The starting design is a 90-residue minibinder of four helices, set against a four helix bundle protein from Chryseobacterium.

Target sequence: MFLNLNHYKLDVYQSARELRIECYKILSKIPDHEKFNIIDQIRRASTSVVLNITEGCSRKSELERKRYFEIARGSVVELDSCFDIIIECNYIK

Starting design: SEEEDEELDQMLEYLIYISGGDPEAVAGYKELIAILKEARRKGEDVEEVARELIEESMANMRKENKKLLYFFDELFGGNFAEEEEEALEQ

This is the structural model for those sequences.
């Protein structure tokens, strides 16, 4: 359990940071007229993933850790929806 | 040409500005701009390379989303559910 938890924290943290990096790269191609709405949501949600995973990993209580990870999961789902909208509306280019 | 490199440098400066200087955003933008500069030196179509890079970023983003969701699903289906019940007693 403890060995898996340490490896787990590293893997999850790395995935969250890679996700955020990729989100920022995509933002460079979103049209100005949608920039405020979608870009703001993506920035907030991608940052939320990293911050809540970091907070969860710092907690000793597994219940507290789960609560933070649930918030992070919600932000991951939100990002997925944002990018579905971007694709459907052809906002890239 | 050096004039087009200056345009890419100006684009980088703008991207850094709108990101508020966030270190991870800055690192990603520097990587993008460096690749575009190299593509131009190779005589490649910079706009086509940029499009391909963004498509790759979209694919990478979806890949990381899936990994995180699988990770969270594993957690919520296991030990965390038992601890949630215990916390209700507190």
């Amino acid at each position: 359990m403890f060995l898996n938890l340490n490896h787990y924290k590293l893997d999850v943290y790395q995935s969250a940071r890679e996700l955020r990096i990729e989100c920022y790269k995509i933002l460079s191609k979103i049209p100005d007229h949608e920039k405020f709405n979608i870009i703001d949501q993506i920035r907030r949600a991608s940052t939320s993933v990293v911050l809540n995973i970091t907070e969860g990993c710092s907690r000793k209580s597994e219940l507290e850790r789960k609560r933070y990870f649930e918030i992070a999961r919600g932000s991951v789902v939100e990002l997925d929806s944002c990018f579905d909208i971007i694709i459907e509306c052809n906002y890239i280019k | 040409s050096e004039e087009e490199d200056e345009e890419l440098d100006q684009m980088l400066e703008y991207l850094i500005y709108i990101s508020g200087g966030d270190p991870e955003a800055v690192a990603g933008y520097k990587e993008l701009i460096a690749i575009l500069k190299e593509a131009r030196r190779k005589g490649e179509d910079v706009e086509e390379v940029a499009r391909e890079l963004i498509e790759e970023s979209m694919a990478n983003m979806r890949k990381e989303n899936k990994k995180l969701l699988y990770f969270f699903d594993e957690l919520f289906g296991g030990n965390f559910a038992e601890e949630e019940e215990e916390a209700l007693e507190q």

Every structure and every effect on binding described here is computed, not measured.

The binder's helix 3 runs along the target and supplies most of the interface. Its I54, M58 and M61 cover a patch that includes target L19, I26, F83 and I92. Further along, binder L68 and L69 meet target V76, and binder F71, F72, L75 and F76 gather around target F69. Helices 1 and 2 rest near target Y24 and S28, and binder D22 and E24 form salt bridges with target R20 and R17. All replacements are in the binder, and each mutant is built on, and compared with, the best design so far.

Due to A25W, E47Y and L69E, the predicted interaction is severely undermined. Binder A25, in helix 2, has no regular partner, while in helix 3 E47 pairs with target K29 and L69 lies against target R73 and V76. The mutant cannot be placed reliably, so added bulk, a removed charge and a new charge beside a valine all remain possible causes.

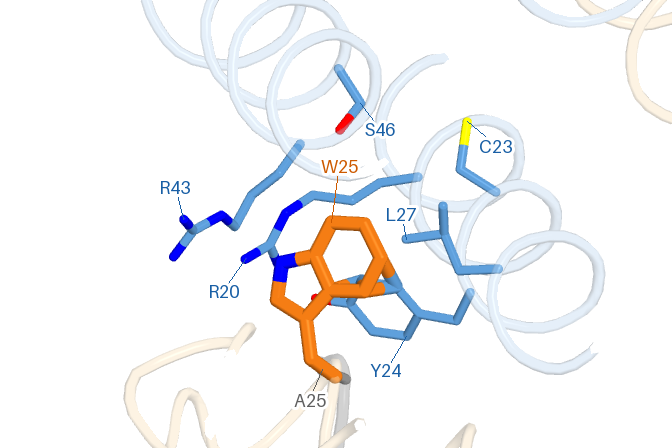
A25W near target R20, Y24 and L27, with the old side chain gray, the new one orange and the target's residues blue. Only one of the repeated predictions is pictured each time, with dashes for its possible hydrogen bonds; only those that persist from model to model count as bonds in the text.

The effect of Y29R, F72W and L75Q on modelled binding is strongly negative. Binder Y29 hydrogen bonds to the backbone of target Y24, binder F72 sits among target I53, F69, A72 and R73, and binder L75 touches target Y8 and F69. Packing is probably disturbed in several places, but no dependable complex emerges to show where.

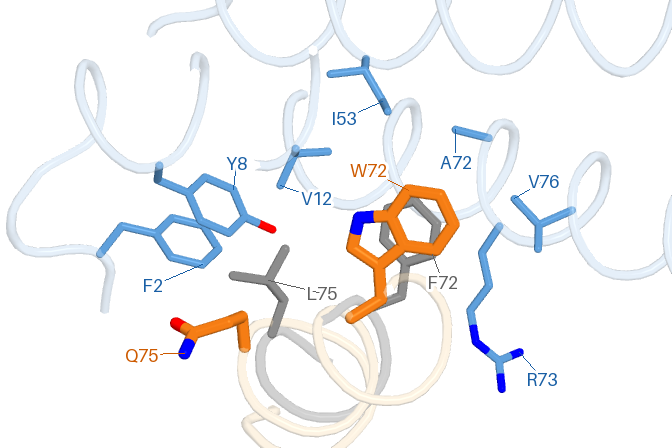
F72W and L75Q, with target Y8, V12, I53, A72 and R73.

Provided F80Y is present, the binder's grip is expected to stay about the same. Binder F80, in helix 4, touches target E62, whereas the tyrosine has no lasting partner. The salt bridge from binder E47 to target K29 also disappears, suggesting that neither contact matters much. F80 stays.

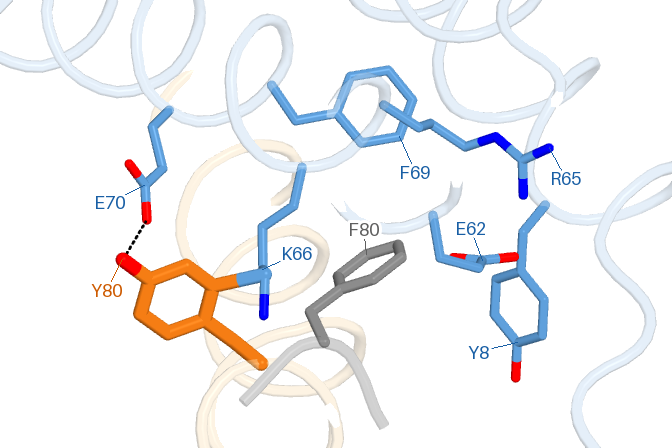
F80Y, with target E62, R65, K66 and F69.

Predicted affinity following I18W, L32Y and F72Y decreases sharply. Binder I18 only grazes target R43, and binder L32 only grazes target K25 and S28, but F72 is well surrounded. A hydroxyl may be costly in that largely nonpolar site, although the mutant's position is uncertain and the other replacements add bulk of their own.

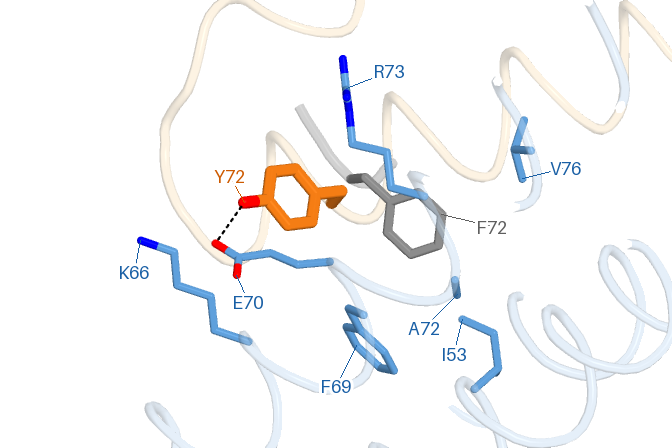
F72Y, with target I53, F69, A72 and R73.

With S19T and F72Y, the binder's computed hold loosens greatly. Binder S19, in helix 1, lies against target Y24, where threonine would add a methyl group. Again there is no trustworthy placement. The recurrence of F72Y casts suspicion on it, but neither mutant isolates it.

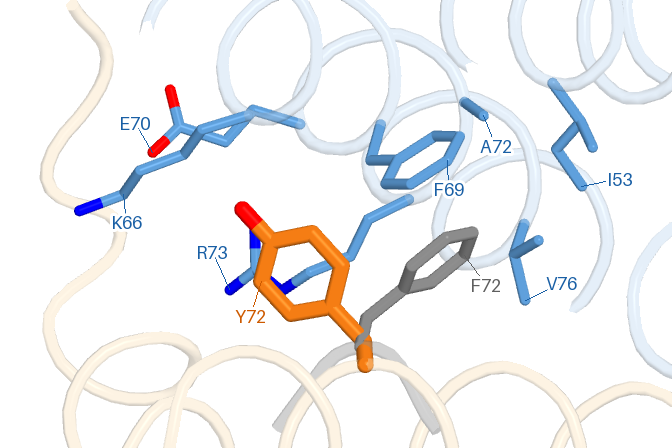
F72Y, with target I53, F69, R73 and V76.

Due to L32D, R51E and E83R, the modelled interaction is badly weakened. Binder L32 is at the fringe near target K25 and S28, binder R51 leans on target K93, and binder E83, in helix 4, has no stable contact. Each replacement alters charge, and without a reliable structure the contacts cannot say which is responsible.

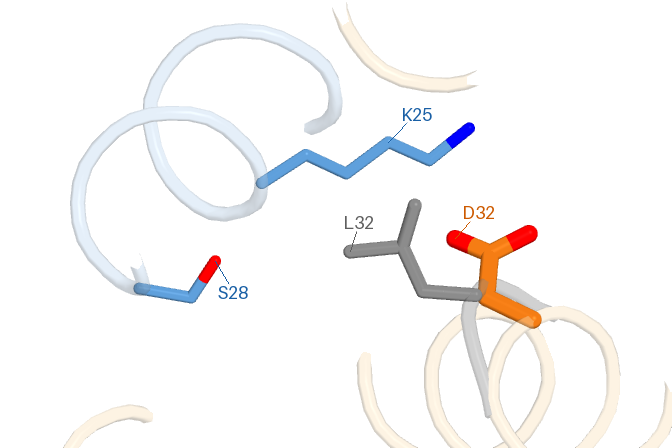
L32D beside target K25 and S28, with the mutant laid onto the earlier design's pose.

The effect of I18F, S57A and E84F on predicted binding is about neutral. Binder F18 reaches target I39 and R43, and binder F84 meets target D80. Binder A57 touches target K25 and I26 but lacks the serine's hydrogen bond to target E22, and binder R62 and N65 lose their hydrogen bonds to target D80. Gains and losses may cancel, and the starting design stands.

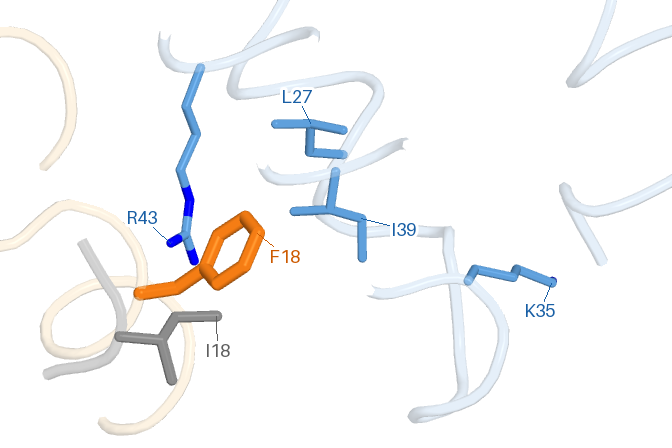
I18F, with target L27, K35, I39 and R43.

Provided A25W alone is present, the binder's hold is predicted to loosen. The alanine makes no consistent contact, and the tryptophan mutant finds no well-defined position on the target. Since there is no contact to lose, the likely difficulty is fitting so large and rigid a ring.

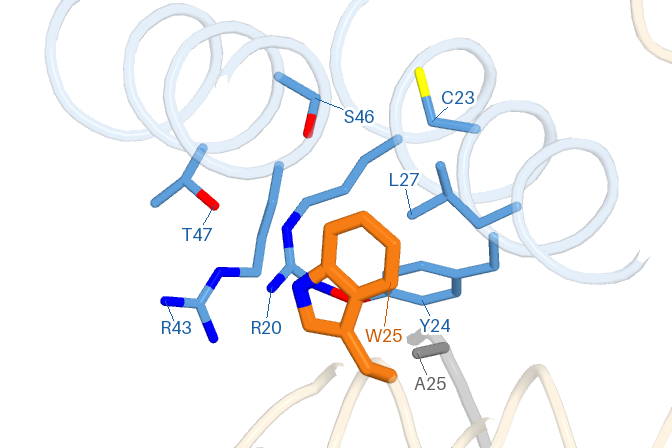
A25W, with target R20, C23, Y24 and R43.

Computed affinity following E31R and F71V decreases. Binder E31, in helix 2, has no fixed partner, while binder F71 lies against target Y8, V12 and F69. Valine may be too short for that aromatic patch, but the mutant's placement is uncertain and the charge reversal could also contribute.

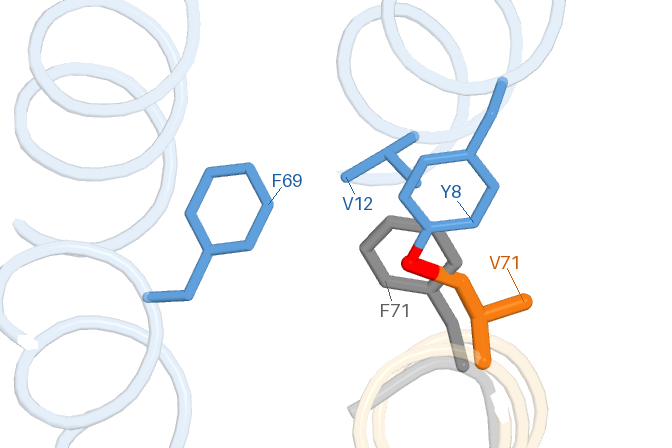
F71V, with target Y8, V12 and F69.

With L15N and E83W, the predicted hold is essentially unchanged. In helix 1, binder L15 rests on target S28, which the asparagine hardly reaches, and W83 finds no regular partner. Binder Y29 now meets target S28, perhaps compensating, though it loses its hydrogen bond to target Y24. Neither replacement is kept.

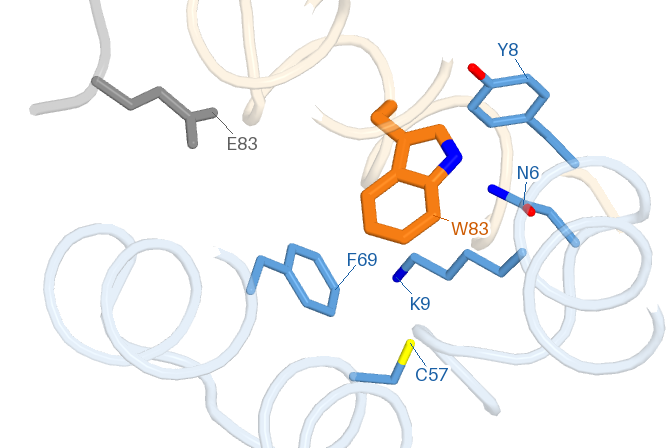
E83W, with target Y8, K9 and F69 and the old binder laid onto the new pose.

Due to R51E, the predicted interaction is reinforced. The arginine, in helix 3, lies against target K93, whereas the glutamate only brushes target K29, and binder E47 loses its salt bridge to that lysine. These contacts do not explain the gain, but a negative charge plausibly suits a neighbourhood of lysines better than a positive one. R51E is carried forward.

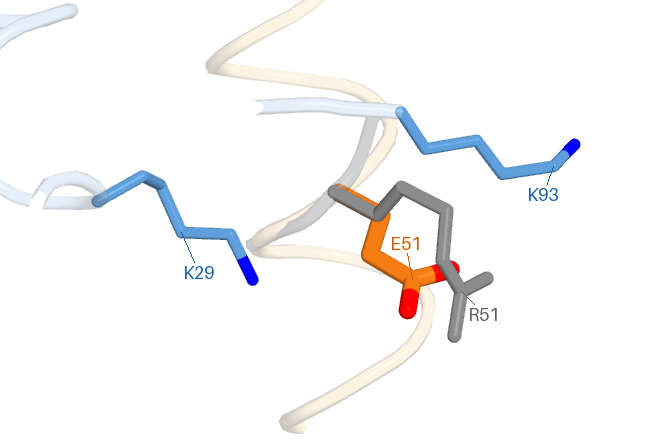
R51E, with target K29 and K93.

The effect of N65M and E84D on computed binding is positive. Binder N65, in helix 3, touches target L19 and V76 and hydrogen bonds to target D80. Methionine gives up that bond but keeps those neighbours and extends to target L79. Position 84 stays out of steady contact, and binder R62 loses its salt bridge to target D80. Better nonpolar packing is the likelier explanation, though the replacements are not separated. Both are kept.

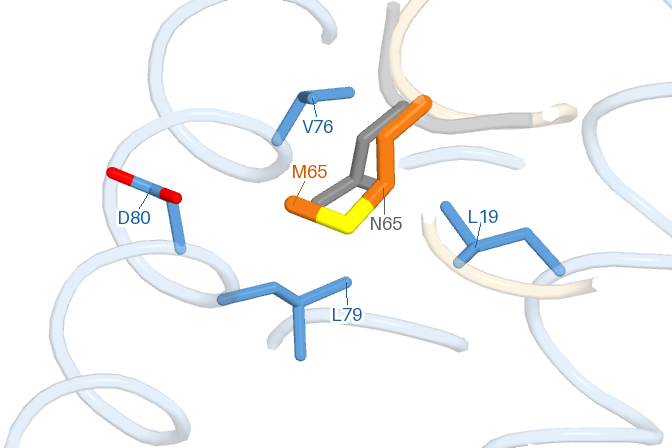
N65M, with target L19, V76, L79 and D80.

Provided L68T is present, the binder's hold is expected to loosen drastically. In the best design so far, L68 of helix 3 nestles among target V12, S15, A16, L19 and V76. The shorter, more polar threonine makes only glancing contacts, probably leaving this hydrophobic site underfilled.

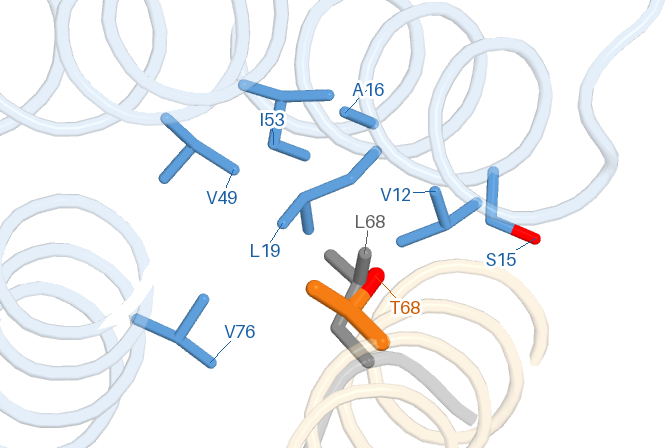
L68T, with target V12, S15, A16, L19 and V76.

Predicted affinity following A25I increases. Where alanine has no steady partner, isoleucine settles against target R20, I21 and Y24. Set beside the tryptophan result, this suggests a space that a medium aliphatic side chain can fill but a large ring cannot enter comfortably. A25I joins the best design so far.

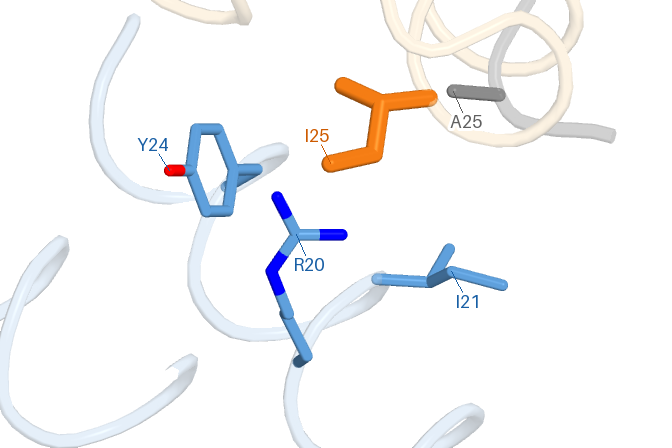
A25I, with target R20, I21 and Y24.

With E64Q, the modelled hold is much the same. In helix 3, glutamine preserves the glutamate's packing against target S15, E18 and L19 and its hydrogen bond to S15, and adds one to E18. Shape and hydrogen bonding seem to serve here with or without the charge. E64 stays.

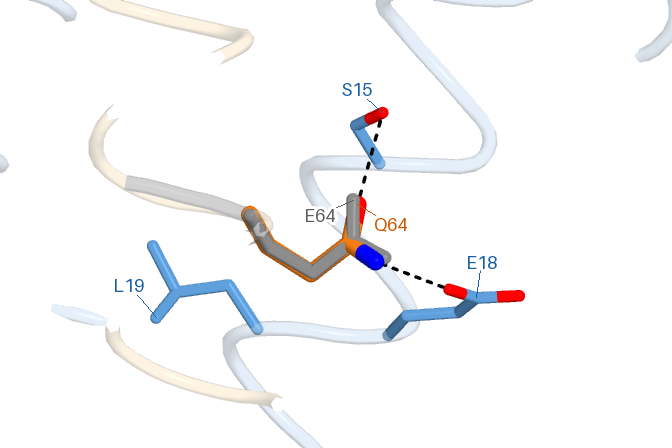
E64Q, with target S15, E18 and L19.

Due to L32D, I54L and D84Y, the computed interaction is strengthened. Binder L32 scarcely reaches target S28, but aspartate forms salt bridges with target K25 and K29, and binder E31 now pairs with K25 too. Binder I54 at this stage touches only target K29, while leucine also covers target I26 and I92. Binder Y84 gains a contact with target D80. All three are kept and none can claim sole credit. L32D also appears in the much poorer mutant with E83R, so a poor combination need not condemn each member.

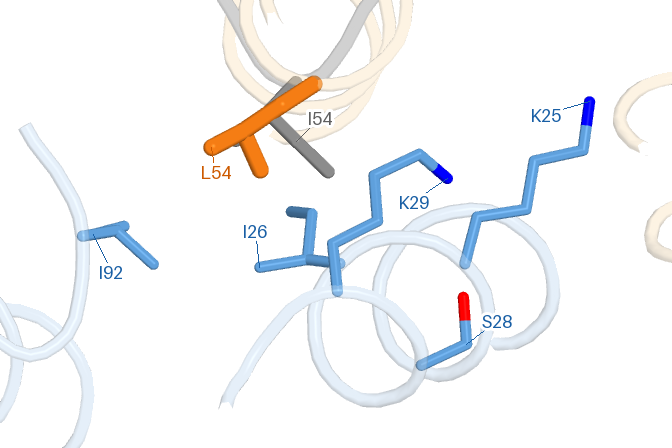
I54L, with target I26, K29 and I92.

The effect of L69Y on predicted binding is roughly neutral. Binder L69 rests on target V76, and tyrosine keeps that contact while reaching target V77 and hydrogen bonding to target D80. The new bond may merely repay the cost of taking polar groups out of water. L69 is retained.

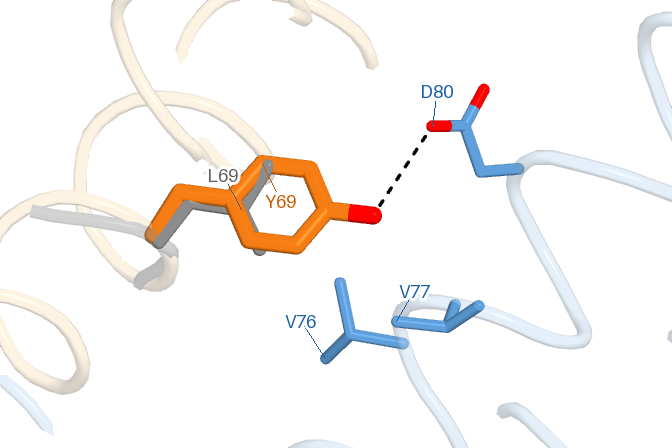
L69Y, with target V76, V77 and D80.

Provided L68P is present, the binder's grip is predicted to slacken. The leucine contacts target S15, A16, L19 and V76, whereas the proline meets target L19, V76 and F83 with the binder sitting differently. Proline lacks the backbone hydrogen that a helix uses, so it may distort helix 3 as well as remove the leucine's packing.

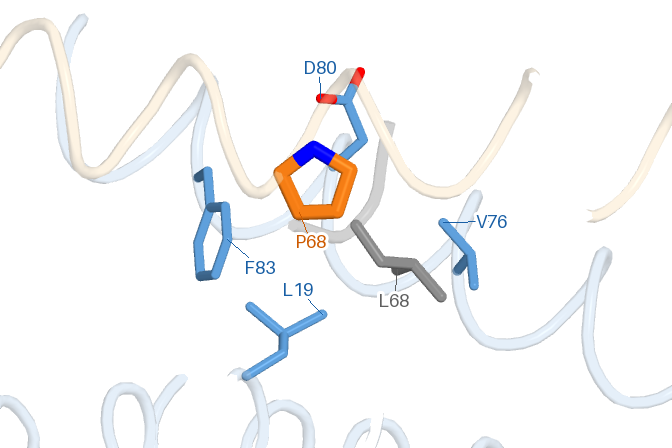
L68P, with target L19, V76 and F83 and the old binder laid onto the new pose.

Modelled affinity following I18L is about maintained. Either side chain, in helix 1, only skims target R43, so this exchange of isomers probably has little to act on. Binder F72 picks up a contact with target I53 without evident benefit, and I18 stays.

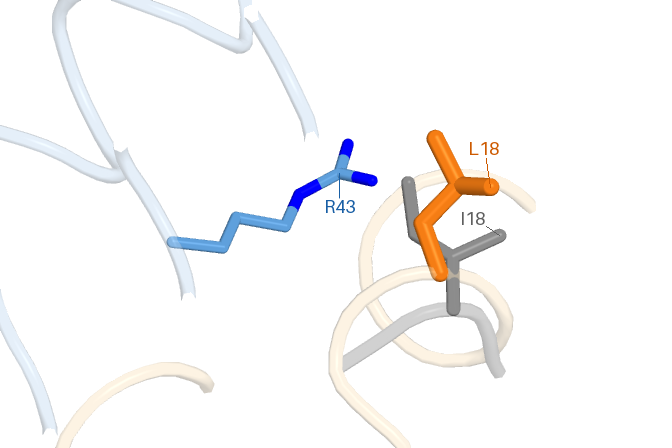
I18L, with target R43.

The best design overall carries A25I, L32D, R51E, I54L, N65M and E84Y, the tyrosine arriving by way of aspartate. It is predicted to bind far better than the starting design, with a confidently modelled interface in which binder E51 forms a salt bridge with target K93.

Final design: SEEEDEELDQMLEYLIYISGGDPEIVAGYKEDIAILKEARRKGEDVEEVAEELLEESMANMRKEMKKLLYFFDELFGGNFAEEYEEALEQ

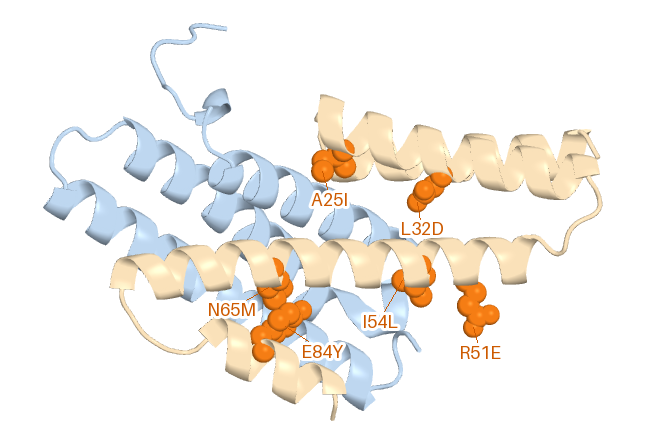
The whole final complex, with the target pale blue, the binder pale orange and the side chains that differ from the start as orange spheres.

Against this target, the predictions favor a continuous hydrophobic face on binder helix 3. Leucine at 68, among target A16, L19 and V76, has the clearest support. Methionine at 65 and leucine at 54 extend that face alongside M58 and M61, and phenylalanines at 71 and 72 meet target F69, although the evidence at 54, 65, 71 and 72 comes from combined replacements. On helix 2, position 25 does best with a medium aliphatic side chain such as isoleucine.

The predictions also favor acidic side chains facing target K25, K29 and K93, shown on its own for binder position 51 and in combination for 32. Binder positions 18, 64, 69 and 80 accept some replacements without clear gain, even when a hydrogen bond is added. The changes to avoid are threonine or proline at 68, tryptophan at 25 and, less certainly, a smaller side chain at 71 or a larger or more polar ring at 72.